The target is a Coenzyme Q-binding protein COQ10 START domain-containing protein from the Terrabacteria group.

Target sequence: MSLESFCRKAIRIMRHTEHTVTVDAPLEVVWEILVDVEGYARIFPPTRAVEILEESPKHQIARLTVDVNGEVQSWVSRRDIDVTRRIISYRQLENAPLMGYMGGDWRALSIDESRTQLVLTHDFEPREPIDGKVDGRFTYEEVDELLQTAVERNSAADLGAVKEFAEKRVAVKTTAR

Starting minibinder: MNRFKLKLDSSLSESERLELAFEQFVDAYHEAKAEGIDVNEAFDAADEALGIPFGYYFIFFPPPFLSRYEKRKAR

Folding the sequences together gives this model.
């Protein structure tokens, strides 16, 4: 076994992705949406309900419940809120079957008084195999590739959902004046 | 070209259709890998058949969902 090969076997593999979108809404509108985890039931269509389990000015622990084609499931997410930098760092405390770790950031960056750059990151790794297989059917390498594709697809959808909700909120606010 | 299409029985409950769609997606995904086809085609087929972003099942659903499906198939 070479030194390089030995080191690779000992190192935890973490995938990192970053996706962005420009939102035609002021920073404060976008930020309020990101912080309001209870509002996620109106933004992300599978989400049926959100229950805040613990909250402070700097963190939230919430149970999110989804209903997808009759399957009702929930998980617990921890979110750490940095108001100064406009970053929410999330971590799933209960992971999907193929996922060993999932976390990342929401970041909001002002472009100007009416526009925000919204960033969503994912840090993730496959669940550890048992007898060479994850969930009894995939190799670790197969899951790694599958999860990368799923995360890329879901990042686009999540960014789009927040963008549309924020821009609709601005339009409604302007019209109501 | 080999475009995947999921075949879901309309007589099944929505939950049963979802479990069947997952199994057919796994088969399509493995076929795409084996034949050098873009695996996004397998995801697109599932999205079309279910009318929702299928990737959600891999990101958010806790372990029991797939375990229940496997136990049914193993009977």
């Amino acid at each position: 076994m070479s030194l390089e090969s030995f080191c690779r076997k000992a190192i935890r593999i973490m995938r990192h992705t970053e996706h962005t979108v420009t939102v035609d809404a002021p920073l404060e509108v976008v930020w309020e949406i990101l912080v309001d985890v209870e509002g996620y039931a109106r933004i992300f269509p599978p989400t049926r309900a959100v229950e805040i389990l613990e909250e402070s000015p700097k963190h939230q622990i919430a149970r999110l419940t989804v209903d997808v084609n009759g399957e009702v499931q929930s998980w617990v997410s921890r979110r750490d809120i940095d108001v100064t930098r406009r970053i929410i760092s999330y971590r799933q405390l209960e992971n999907a079957p193929l996922m060993g770790y999932m976390g990342g950031d929401w970041r909001a960056l002002s472009i100007d008084e009416s526009r925000t750059q919204l960033v969503l990151t994912h840090d993730f790794e496959p669940r550890e195999p048992i007898d060479g297989k994850v969930d009894g059917r995939f190799t670790y390498e197969e899951v790694d590739e599958l999860l990368q594709t799923a995360v890329e697809r879901n990042s686009a959808a999540d960014l789009g959902a927040v963008k549309e909700f924020a821009e609709k909120r601005v339009a409604v606010k302007t019209t109501a004046r | 070209m080999n475009r995947f299409k999921l075949k879901l029985d309309s007589s099944l409950s929505e939950s049963e259709r979802l479990e069947l769609a997952f199994e057919q997606f796994v088969d399509a995904y493995h076929e795409a890998k084996a034949e050098g086809i873009d695996v996004n085609e397998a995801f697109d087929a599932a999205d079309e058949a279910l009318g929702i972003p299928f990737g959600y099942y891999f990101i958010f659903f806790p372990p029991p969902f797939l375990s229940r499906y496997e136990k049914r198939k193993a009977r």

All structures and binding effects described here are computed, not measured.

What does D44V, in the binder's second helix, do?

Prediction: The mutant ranks lower than the starting design, which remains the current lead. Binder D44 forms a salt bridge with target R153, and valine has no charge to offer in its place. Losing that pairing may be the cause, but the model cannot place this mutant reliably, so its contacts are unknown.

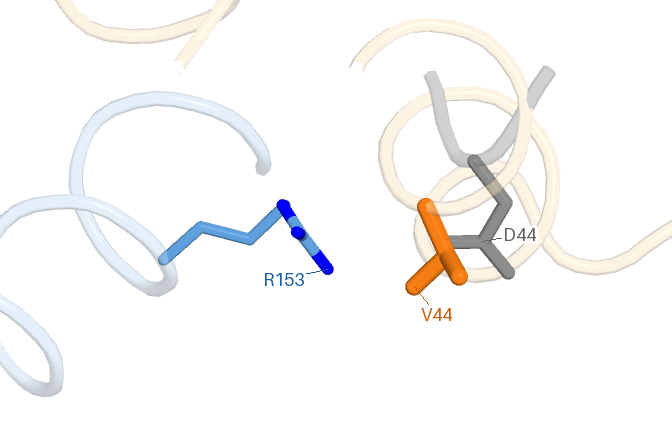
D44V beside target R153, with the old side chain in gray, the new one in orange and the target in blue. These views use one predicted model apiece and draw its polar contacts as dashes; only those that persist from model to model count as bonds in the text.

What about Y57F and F58I together, in the third helix?

Prediction: This mutant is predicted to bind better and becomes the current lead. Binder position 57 loses its hydroxyl but still rests against target V68. At binder position 58, isoleucine keeps target L146 and trades L98 for A150. Nearby, binder Y56 gains a hydrogen bond to target T47, and binder I59 reaches target M99 and N154. The smaller side chains may let the helix settle against this largely nonpolar surface, though neither replacement can be credited alone.

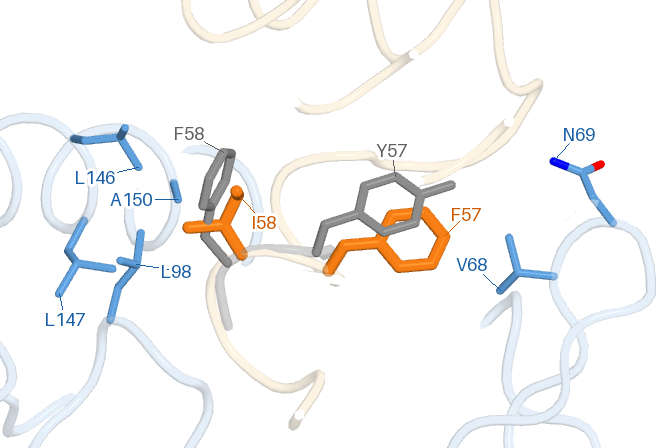
Y57F and F58I with target V68, N69, L98, L146, L147 and A150.

How does F25Y, in the first helix, fare?

Prediction: It is expected to be a far weaker binder and is dropped. Either ring lies against target L146, but tyrosine brings a hydroxyl, which may be costly to bury beside a leucine. Binder Y29 also loses its contact with that leucine, while binder Y56 moves from target T47 and W75 to N154 and D158.

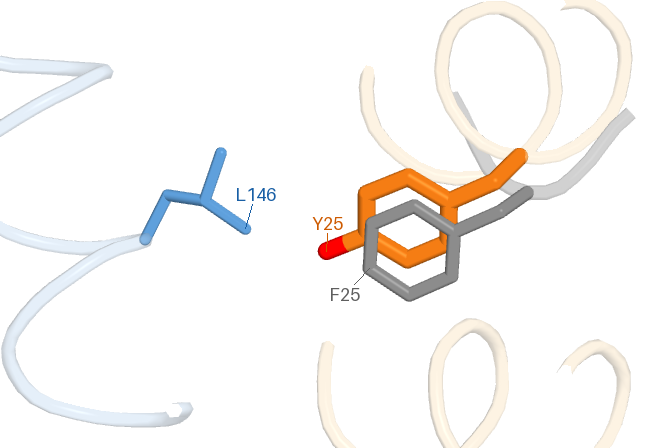
F25Y next to target L146.

What happens when N40D adds a negative charge to the second helix?

Prediction: The replacement is computed to be unfavorable, so the current lead stands. Binder N40 hydrogen-bonds to target R153, and aspartate turns this into a salt bridge, while the bridge from binder E23 to target R137 disappears. Binder D44 and D47 already pair with that same R153 in the starting design, so another acid may crowd like charges together for little return.

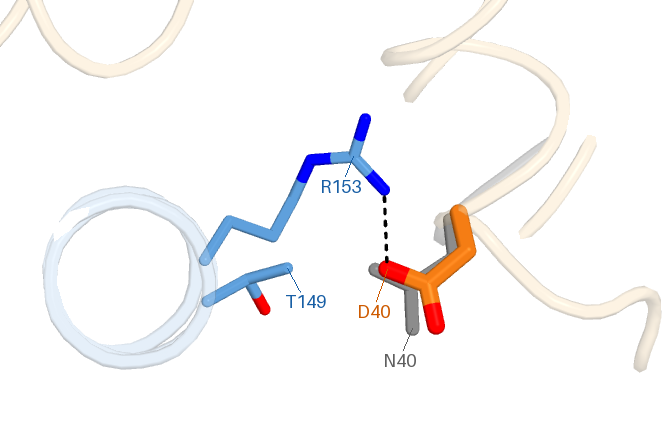
N40D with target T149 and R153.

Does R68L, in the third helix, make a difference?

Prediction: The ranking is essentially unchanged, and arginine stays. Binder R68 sits near target R137, another positive charge, whereas leucine makes no lasting contact with the target. The apparent repulsion probably costs little, perhaps because long, flexible side chains can turn away from each other.

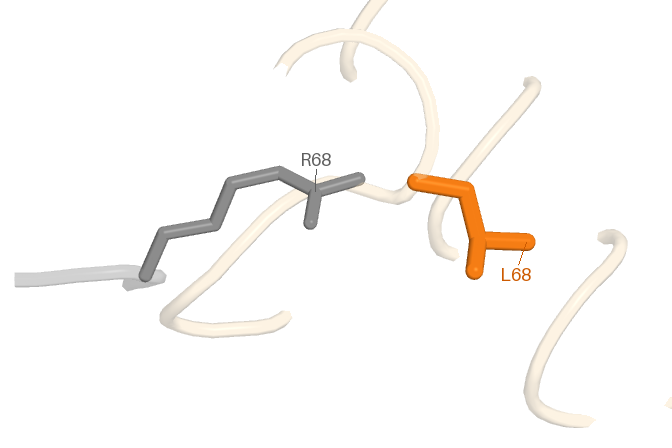
R68L, with the old binder laid onto the new pose and no target residue near enough to draw.

What comes of V39I, in the second helix?

Prediction: By the model, this mutant is more likely to bind, and it takes over as the current lead. Binder V39 only grazes target T149. Isoleucine, one carbon larger, nestles against both E145 and T149 on the target helix, apparently filling a gap. The binder's first helix gains too: Y29 meets target E142 and hydrogen-bonds to target E145, and binder H30 hydrogen-bonds to target E142.

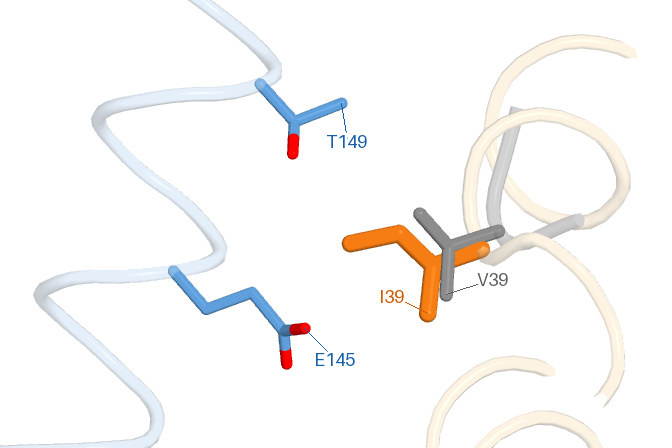
V39I with target E145 and T149.

What if N40D is paired with P64V, in the third helix?

Prediction: The pair ranks far lower and is discarded. Binder D40 makes a salt bridge and a backbone hydrogen bond with target R153. Neither proline nor valine at binder position 64 holds a steady contact, but the neighboring F65 loses target D135. Acid crowding may again contribute, though the contacts do not explain a drop this large.

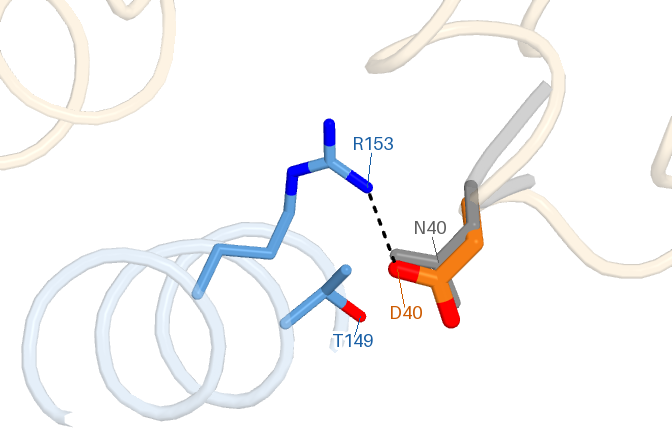
N40D, from the double mutant, with target T149 and R153.

How do I39K and L50S, both in the second helix, play out?

Prediction: The mutant is predicted to bind far worse, and neither replacement is kept. Lysine at binder position 39 still touches target T149 but gives up E145, despite their opposite charges. Serine loses the faint contact between binder L50 and target N69. The binder shifts, its Y29 and H30 leave target E142, and its E14 approaches the like-charged target E71. Both replacements swap a hydrophobic side chain for a polar one, and either could be responsible.

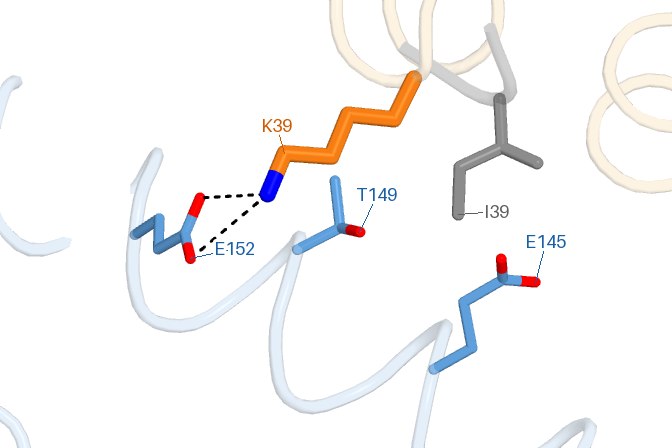
I39K with target E145, T149 and E152.

What is the effect of P62L with S67E, in the third helix?

Prediction: Together they rank about level with the current lead, which is retained. Binder P62 leans on target P97, while leucine only brushes target L98 and L146. Binder position 67 has no stable partner before or after. The pose moves, adding backbone hydrogen bonds from binder G55 and Y56 to target N154 but losing first-helix contacts with target E142 and E145. These gains and losses may cancel.

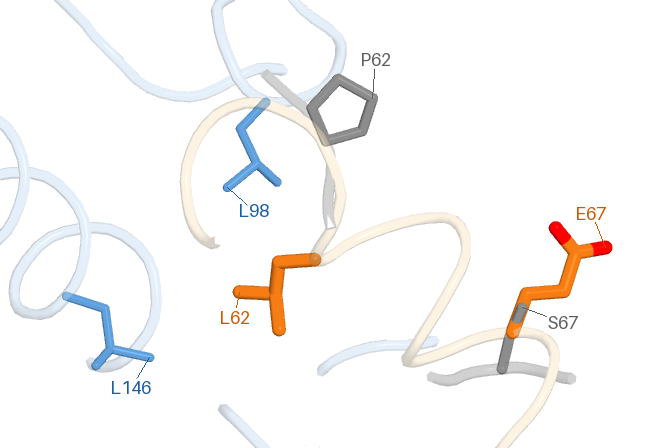
P62L and S67E with target L98 and L146, the old binder laid onto the new pose.

And S67E alone?

Prediction: A weaker binder is expected, so serine stays. Neither side chain engages the target steadily. Elsewhere, binder F61 loses target Q73 and binder P62 loses target P97, although binder E14 gains a hydrogen bond to target N69. The effect looks indirect, perhaps a change in how the third helix sits.

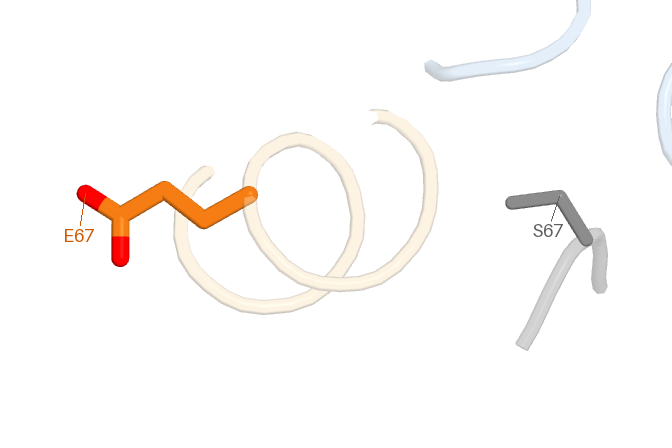
S67E, with the old binder laid onto the new pose and no target residue within drawing range.

What does removing a hydroxyl with Y56F do?

Prediction: Computed binding is about the same, and tyrosine is kept. In the binder's third helix, phenylalanine preserves the ring's contacts with target P46, V66 and W75 but cannot hydrogen-bond to T47. That bond seems to add little, as do the contacts lost by binder F57 and F65.

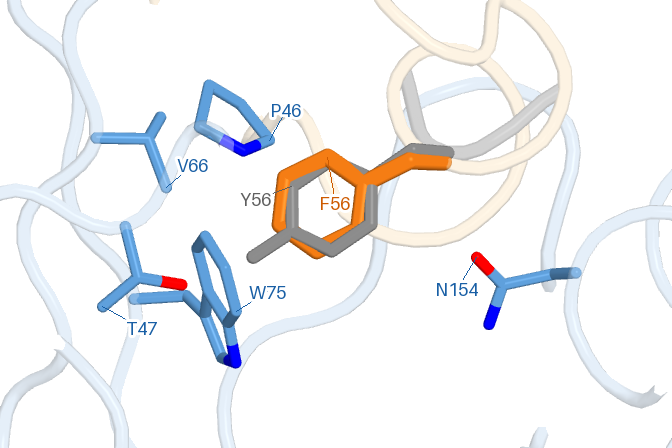
Y56F among target P46, T47, V66, W75 and N154.

Where do N40D and D44E, together in the second helix, land?

Prediction: The combination is computed to be strongly unfavorable and is set aside. Binder D40 again bridges to target R153, but the longer glutamate at binder position 44 loses its own salt bridge and hardly reaches the arginine. Binder H30 and F65 lose contacts too. Placement of the charge probably matters here, although D44E is not tested alone.

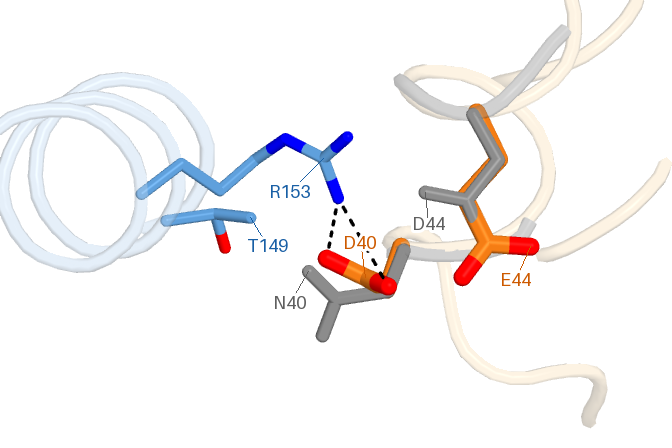
N40D and D44E with target T149 and R153.

How does P62L do by itself?

Prediction: It ranks higher and becomes the current lead. Leucine gives up the proline's contact with target P97 and only skims target L146, so its own contacts hardly explain the gain. The pose shifts, however: binder Y29 and H30 reach target F138, and binder L18 moves from target V68 to N69, while binder F43 loses target A150 and binder Y56 loses target W75. Removing a proline may let the third helix relax. The result also suggests that S67E masks this benefit in the earlier pair.

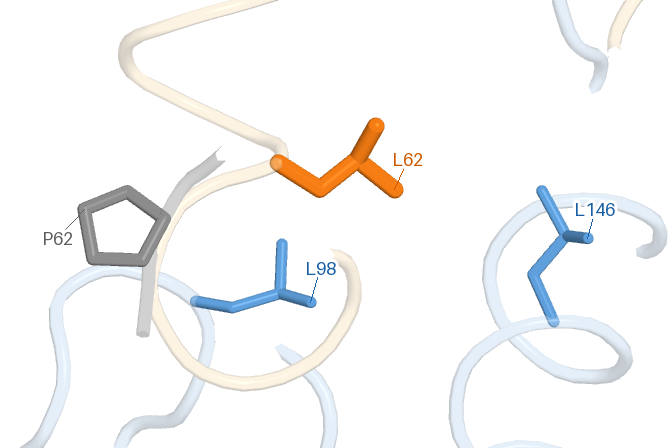
P62L with target L98 and L146, the old binder laid onto the new pose.

What about P64V on its own?

Prediction: There is no clear change in rank, and the proline remains. Either residue makes only glancing contact with target Q73, and binder F65 picks up target E71 without evident benefit. Removing a proline from this helix is not automatically a gain.

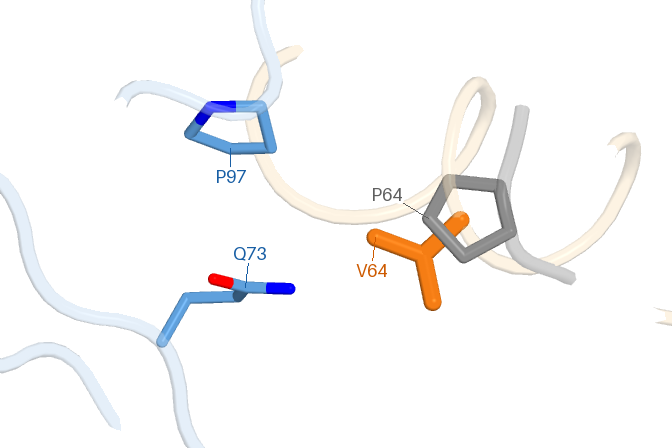
P64V with target Q73 and P97.

What does F60E, in the third helix, bring?

Prediction: The mutant is far less likely to bind, by the model, and is not carried forward. Binder F60 lies against target V66 and W75, and glutamate keeps only W75. Putting a charge where a ring covers nonpolar surface is probably costly. Although some contacts appear elsewhere, binder Y29 and H30 also lose target F138, and binder I58 loses target L146.

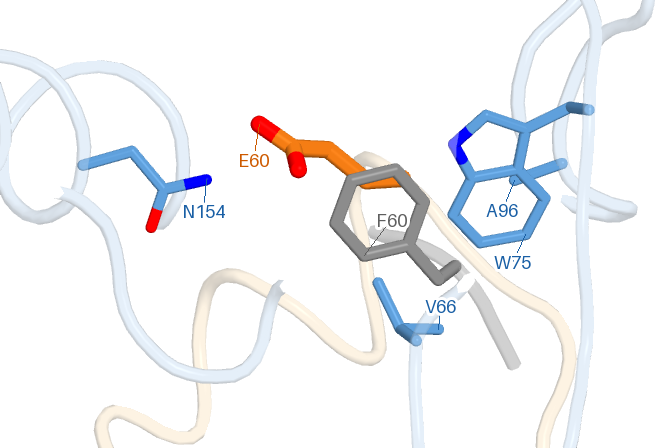
F60E with target V66, W75, A96 and N154.

The best design overall carries V39I, Y57F, F58I and P62L. It is predicted to bind far better than the start, with a confidently modelled interface.

Final sequence: MNRFKLKLDSSLSESERLELAFEQFVDAYHEAKAEGIDINEAFDAADEALGIPFGYFIIFFLPPFLSRYEKRKAR

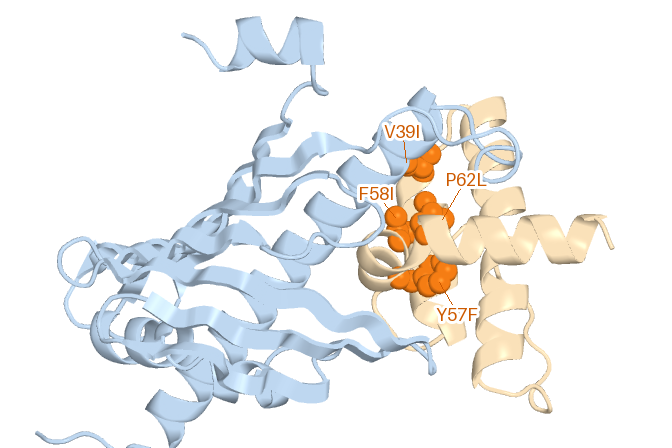
The final complex, with the target in pale blue, the binder in pale orange and the side chains that differ from the start as orange spheres.

The predictions favor a binder that covers the target's nonpolar patches with hydrophobic side chains. Binder F25, Y29, F43 and I58 gather around target L146, and binder F22, V26, Y29 and H30 around target F138. Binder F60 and F61 cover the strands near target V66, with F60 reaching target W75. On the binder, isoleucine is favored over valine at 39, leucine over proline at 62, and F57 with I58 as a pair, while either tyrosine or phenylalanine serves at 56.

Among the polar contacts, the predictions favor meeting target R153 with a neutral binder N40 alongside the acidic D44 and D47, while binder Y29, H30 and K33 engage target E142 and E145. They argue against a hydroxyl on the binder's ring at 25, an acid at 40, 60 or 67, valine at 44, and the combination of I39K with L50S.